Student: The target is a bacterial phosphatase.

Target sequence: MLKEIHNYLSLTKSIATAGQPSEGQIAAIAENGYEVVVNLGLADAEYALDNEEAVVRAHGMQYIHLPVIWERPTHSDLEQFFMVMETNKNKKMFVHCAANMRVSVFMALYRVLRLGWSEEKAFEQVKRIWVPNDVWQTFIDEILEQDNSDS

Starting minibinder: QKKPTSKQKEIIYIVVYYLREGKEILDFLSLFSKETKGFIEQYIIEEGDFKTLKILKKYLKELQ

Here is the predicted structure of the unmutated complex.
């Protein structure tokens, strides 16, 4: 059932990532014991549900919307994502965007920078979704270079 | 001349990426307006990617 969600990945027992779920798929997410839905997709985009927050909350889950502009991800976007992940680390989390492309990159960067994973290991799940384009690869490179300088 | 919005540019990228990878996208493509489907087609034509254009046109015909 959850495996049918667009580009779904089960990363751990407590973290799944995907593209945009349908309204019925949100019910299935709740039935599988997820507690928090994090959406990096854009509101009012054609893939978006009209009332995703209301649907998520009606199923008893927390909804967190961190919209990330496709052409211009920022350090601030990433830092807000890190805070959400760390605040909710003891909860079962479903993290999605349109196609898991944005989420895959943000999750990989989180695993490197906050969980101490090697880049090779952290970016394995990204390869299962896509090869990042120039904008997103530049963002990845800048984030990882800046972190090394700040260490 | 009409240009895609930032939200439509994301959709164009994703759909073109899927078409080139050979992913089944009928349900995903059905989410999008006629205007957005037109921008996807225009993008592929402008790139000269006629193999991908043929695949897209099959999907568009099926959605009619």
């Amino acid at each position: 059932m959850l495996k049918e969600i667009h580009n779904y990945l089960s990363l751990t027992k407590s973290i799944a990532t995907a593209g945009q779920p349908s309204e019925g798929q949100i019910a299935a997410i709740a039935e599988n014991g997820y507690e928090v839905v994090v959406n990096l997709g854009l509101a009012d985009a054609e893939y978006a549900l009209d009332n995703e927050e209301a649907v998520v909350r009606a199923h008893g889950m927390q909804y967190i919307h961190l919209p990330v502009i496709w052409e211009r991800p920022t350090h601030s976007d990433l830092e807000q994502f890190f805070m959400v992940m760390e605040t909710n680390k003891n909860k079962k989390m479903f993290v999605h965007c349109a196609a898991n492309m944005r989420v895959s990159v943000f999750m990989a960067l989180y695993r490197v920078l906050r969980l101490g994973w090697s880049e090779e290991k952290a970016f394995e799940q990204v390869k299962r979704i896509w090869v990042p384009n120039d904008v997103w690869q530049t963002f990845i490179d800048e984030i990882l270079e800046q972190d090394n300088s700040d260490s | 001349q009409k240009k895609p919005t930032s939200k439509q540019k994301e959709i164009i990228y994703i759909v073109v990426y899927y078409l080139r990878e050979g992913k089944e996208i009928l349900d995903f493509l059905s989410l999008f307006s006629k205007e957005t489907k037109g921008f996807i087609e225009q993008y592929i034509i402008e790139e000269g990617d006629f193999k991908t254009l043929k695949i897209l046109k099959k999907y568009l015909k099926e959605l009619q």

All structures and binding outcomes here are computed rather than measured.

Does the Y13→I + Y18→S + F32→V variant bind the target more tightly than the starting design does?

Tutor: No, it is predicted to bind far less tightly. In the binder's first helix, Y13 rests against target W70, M101, W130 and N133, whereas isoleucine reaches only W70. Serine loses Y18's hydrogen bonds to target H6 and N7, and valine at loop position 32 only grazes target E46. All three shrink, so the blame cannot be apportioned, and the starting design remains the parent.

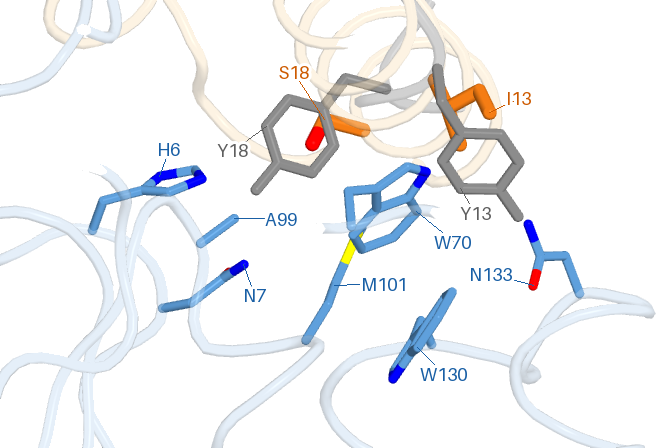
Y13→I and Y18→S, with old side chains gray, new ones orange and target residues, including H6, N7, W70 and W130, blue. Dashes in these pictures mark polar contacts in a single prediction; the description keeps to bonds found in a majority of the models.

Student: Would you expect E10→Q to destabilise the complex?

Tutor: Yes, it is predicted to be greatly destabilised. Binder E10, in the first helix, forms a salt bridge with target R102 and a hydrogen bond with Y47. Glutamine hydrogen-bonds to both but is neutral, which suggests that the negative charge matters.

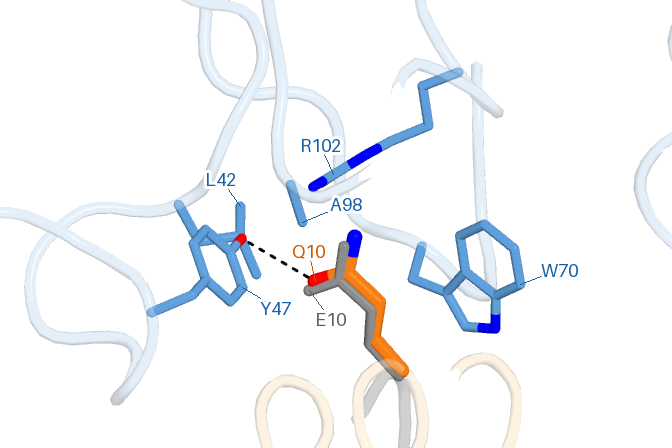
E10→Q beside target Y47, W70 and R102.

Student: Quick question: does E46→K make the binder bind better?

Tutor: No, predicted binding stays about the same. The binder's own E46 lies in its third helix, where neither side chain makes lasting contact with the target. Binder K23 loses its hydrogen bond to target N7, at no apparent cost.

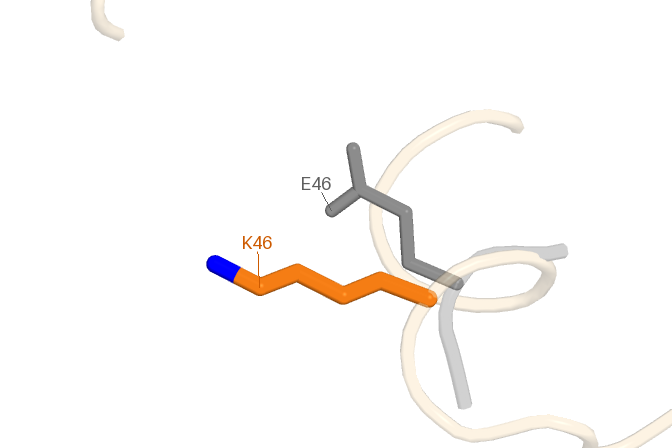
E46→K on the binder, with no target residue nearby.

Student: Is K7→N + Q8→R + Y17→V expected to increase affinity?

Tutor: No, a large decrease is expected. In the parent's first helix, K7 lies against target L42, D44 and A45, Q8 brushes target E46, and Y17 contacts target M101 and W130 while hydrogen-bonding to the V131 backbone. The variant cannot be placed reliably, so its contacts are unknown and no replacement can be singled out.

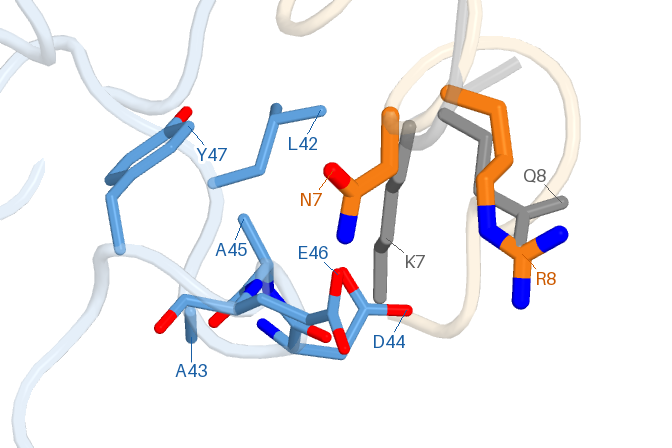
K7→N and Q8→R near target L42, D44, A45 and E46.

Student: What would you expect from K9→Q + S30→K + E46→S?

Tutor: Expect weaker binding. Binder K9, in the first helix, forms a salt bridge with target E71, while glutamine merely skims target W70. Binder positions 30 and 46 have no stable contacts before or after. The lost charge pair is a plausible cause, though it is not isolated.

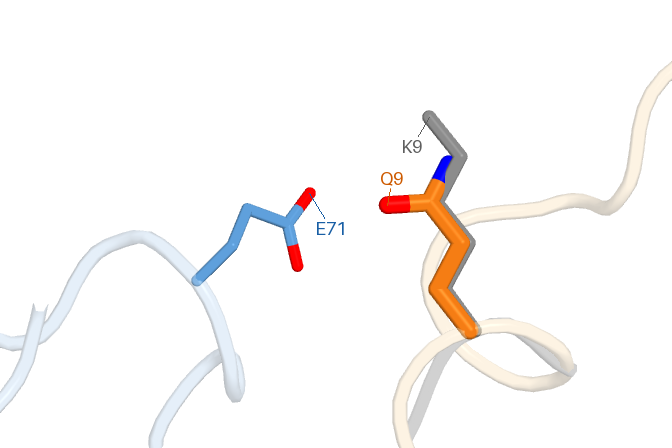
K9→Q beside target E71.

Student: Does the Q42→E variant bind more tightly than the parent?

Tutor: No, about as tightly, by prediction. Neither residue engages the target from this spot in the third helix, so the new charge probably has no partner there.

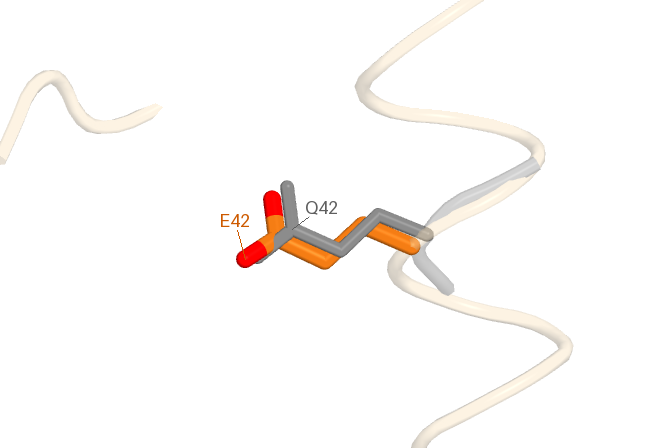
Q42→E, with no target residue close enough to draw.

Student: Would you expect I40→V to destabilise the complex?

Tutor: No, predicted stability stays about the same. This trims one carbon from a third-helix residue that has no persistent target contact either way.

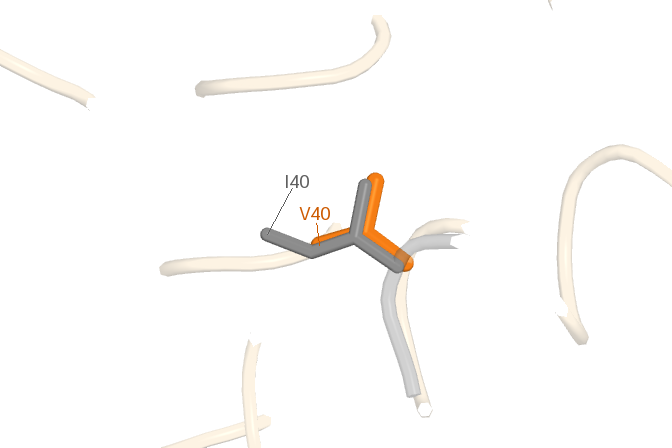
I40→V, with no target residue in range.

Student: Does Y18→D + K37→L + Q42→E make the binder bind better?

Tutor: Yes, predicted binding goes up, and this variant becomes the parent. Aspartate keeps the hydrogen bond and contact with target H6 but loses the bond to N7. Binder K7 gains a salt bridge with target D44, while binder K9 loses its bridge with E71, so that pair seems dispensable here. Positions 37 and 42 stay off the interface. Q42→E alone changed little, but the other two replacements are not separated, and the contacts do not clearly explain the gain.

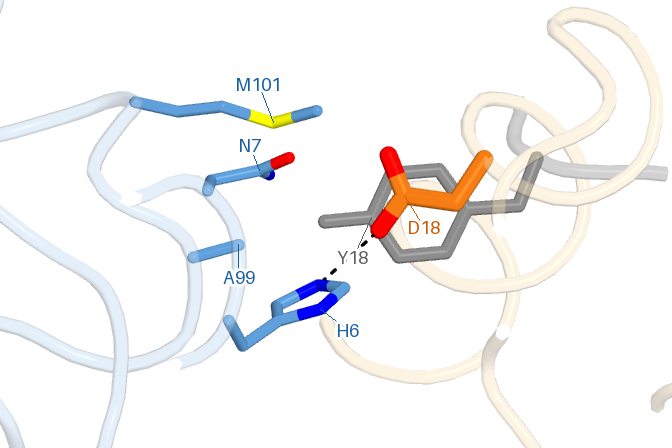
Y18→D near target H6, N7, A99 and M101.

Student: Is E10→Y + I11→N + K23→Q expected to increase affinity?

Tutor: No, a steep decrease is expected, with no dependable model of the complex. In the parent, E10 pairs with target R102, I11 leans on target E46, and loop residue K23 hydrogen-bonds to target N7. Judging by E10→Q, losing the charge could be enough, though the other replacements may contribute.

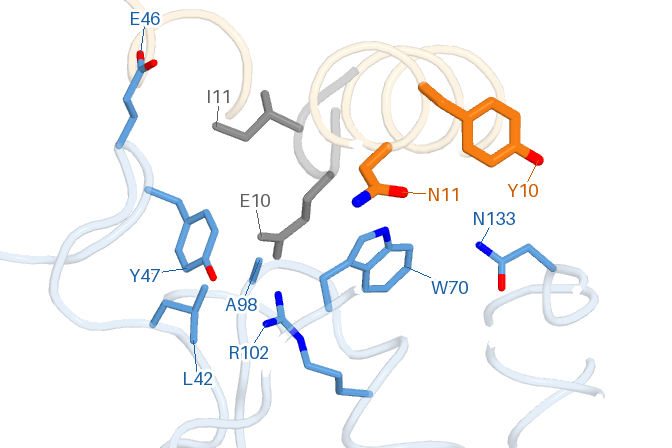
E10→Y and I11→N, laid onto the parent's pose, near target E46, Y47, W70 and R102.

Student: What would you expect if Y13→K were applied?

Tutor: Expect much weaker binding. The parent's tyrosine sits against target W70, W130 and N133, and the variant has no trustworthy placement. A flexible, charged lysine is probably a poor substitute for a broad ring beside those tryptophans.

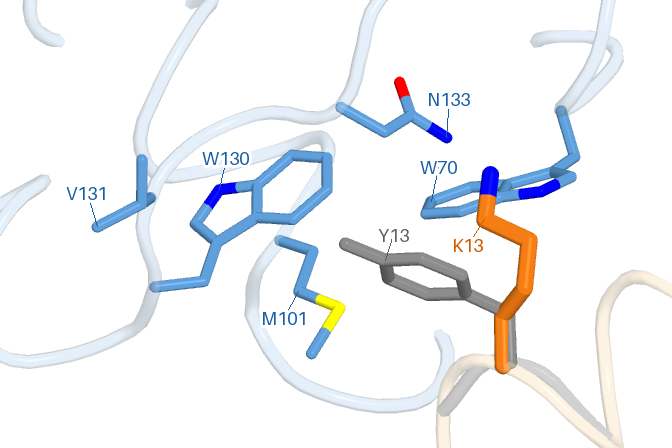
Y13→K, laid onto the parent's pose, near target W70, W130 and N133.

Student: Does the S6→D variant bind more tightly than the parent?

Tutor: No, it is modelled as binding about equally well. Binder S6, in the first helix, hydrogen-bonds to target E71, and aspartate holds no contact. That bond apparently contributes little.

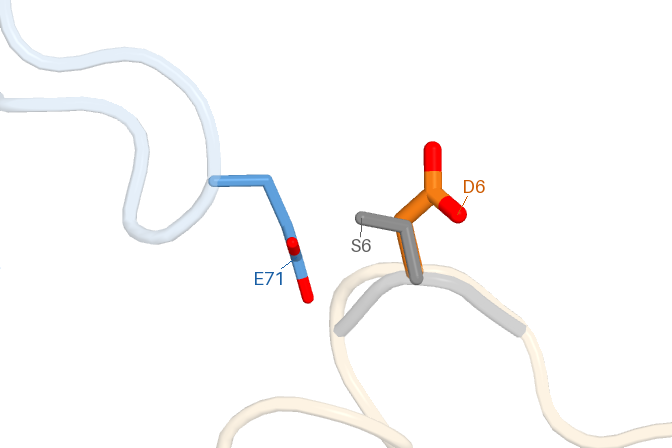
S6→D beside target E71.

Student: Would you expect E10→K to destabilise the complex?

Tutor: Yes, severe destabilisation is predicted. No reliable arrangement emerges, but lysine would put a positive charge where glutamate pairs with the positive target R102. Every variant that removes this acid fares much worse, which supports a need for the salt bridge.

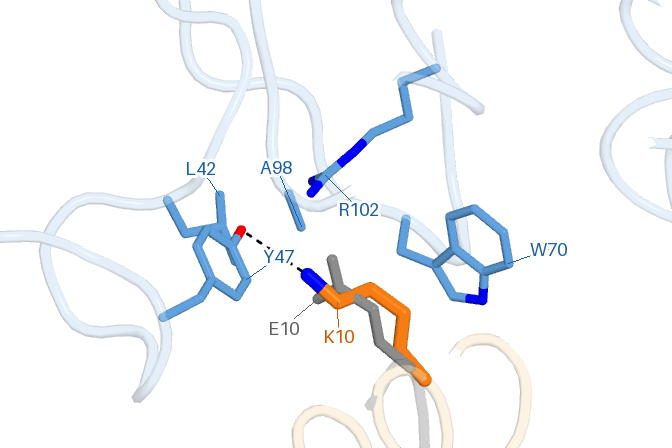
E10→K with target Y47, W70 and R102.

Student: Does Y13→W + D18→H + K57→N improve binding?

Tutor: No, computed binding stays about the same, and the parent is kept. Tryptophan preserves the contacts with target W70, W130 and N133 and adds M101, consistent with position 13 favoring an aromatic ring. Histidine hydrogen-bonds to target N7 as well as H6, while binder K23 lets go of N7. Position 57, in the fourth helix, stays off the interface. Gains and losses could be cancelling.

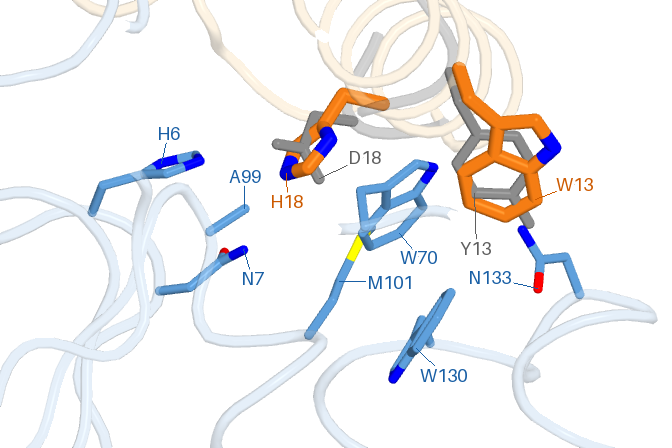
Y13→W and D18→H among target H6, N7, W70, M101 and W130.

Student: Is T36→P expected to increase affinity?

Tutor: No, a large drop is expected. Binder T36 hydrogen-bonds to target E46. Proline touches that glutamate but cannot donate a hydrogen bond, and binder I11 loses its contact with it too. Proline may also distort the third helix, where it sits.

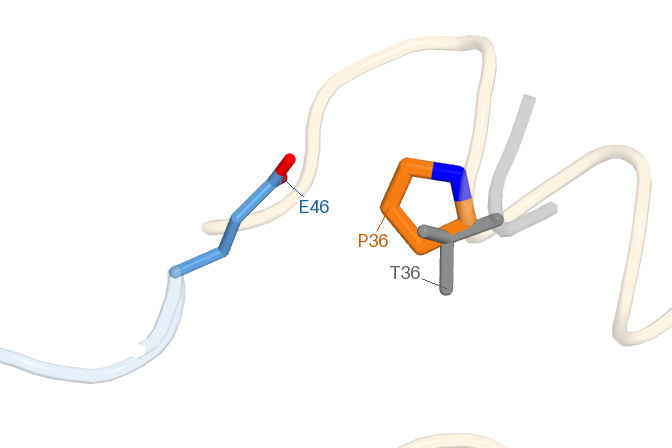
T36→P beside target E46.

Student: What would you expect from Y17→F?

Tutor: Expect weaker binding. The ring still lies against target M101 and W130, but the hydrogen bond to the target's V131 backbone disappears. Since only the hydroxyl is removed, that bond probably accounts for the difference.

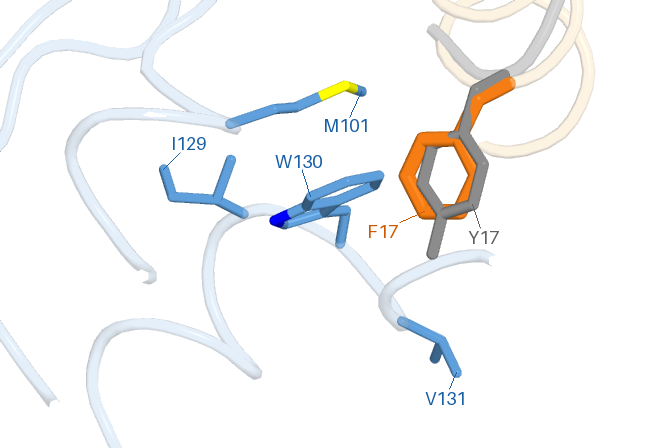
Y17→F near target M101, W130 and V131.

Student: Does the D18→E variant bind more tightly than the parent?

Tutor: Yes, it is predicted to bind more tightly, and it becomes the parent. Aspartate hydrogen-bonds only to target H6. Glutamate, one carbon longer, bonds to both H6 and N7, though it no longer nestles against H6. Tyrosine and histidine also reach both, so the benefit may come from combining that reach with a carboxylate.

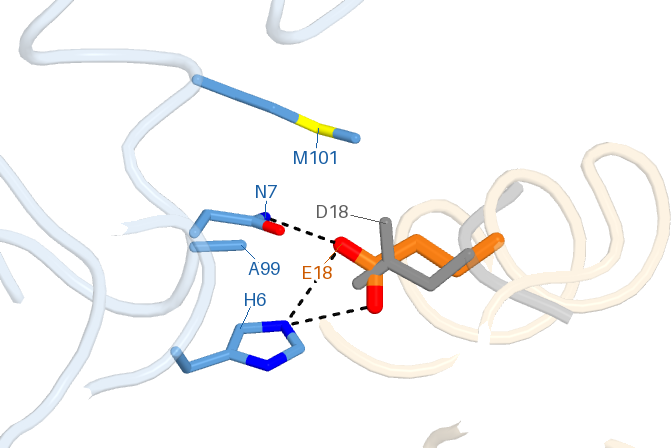
D18→E near target H6, N7, A99 and M101.

Student: Would you expect K7→H to destabilise the complex?

Tutor: No, modelled stability is about the same, so lysine stays. Histidine covers the same target residues, L42, D44 and A45, and adds a hydrogen bond to D44 without evident benefit.

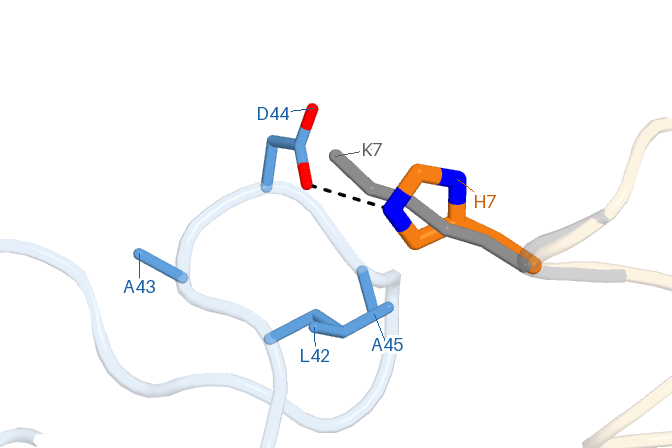
K7→H beside target L42, D44 and A45.

Student: Which design comes out best overall?

Tutor: The one carrying Y18→E + K37→L + Q42→E. It is predicted to bind far better than the start, with a confidently modelled interface.

Final sequence: QKKPTSKQKEIIYIVVYELREGKEILDFLSLFSKETLGFIEEYIIEEGDFKTLKILKKYLKELQ

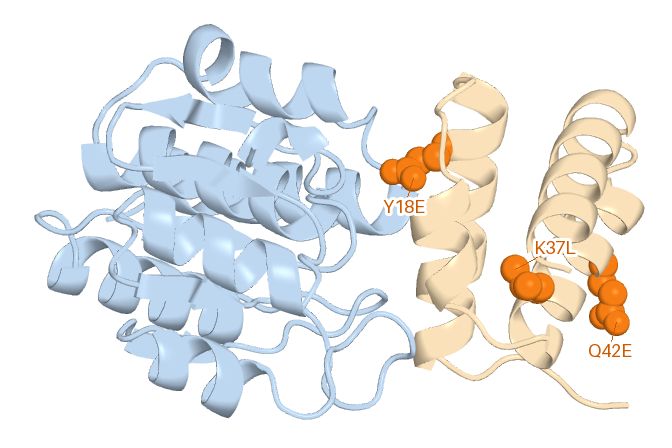
The whole final complex, with the target pale blue, the binder pale orange and side chains that differ from the start as orange spheres.

Student: What does this target want from a binder?

Tutor: The predictions favor an interface carried mainly by the binder's first helix. Position 10 wants glutamate to pair with target R102. Position 13 wants a large aromatic against target W70 and W130: tyrosine, or perhaps tryptophan. Position 17 prefers tyrosine, whose hydroxyl reaches the target's V131 backbone, and position 18 does best with glutamate bonding to target H6 and N7. Beyond that helix, binder S33 and T36 hydrogen-bond to target E46, with F32 alongside.

The predictions argue against neutralising or reversing the charge at 10, lysine at 13, removing the hydroxyl at 17, proline at 36, and shrinking several aromatic contacts together. Binder positions 6, 7, 40, 42 and 46 tolerate the single replacements tried, but gain nothing evident from them.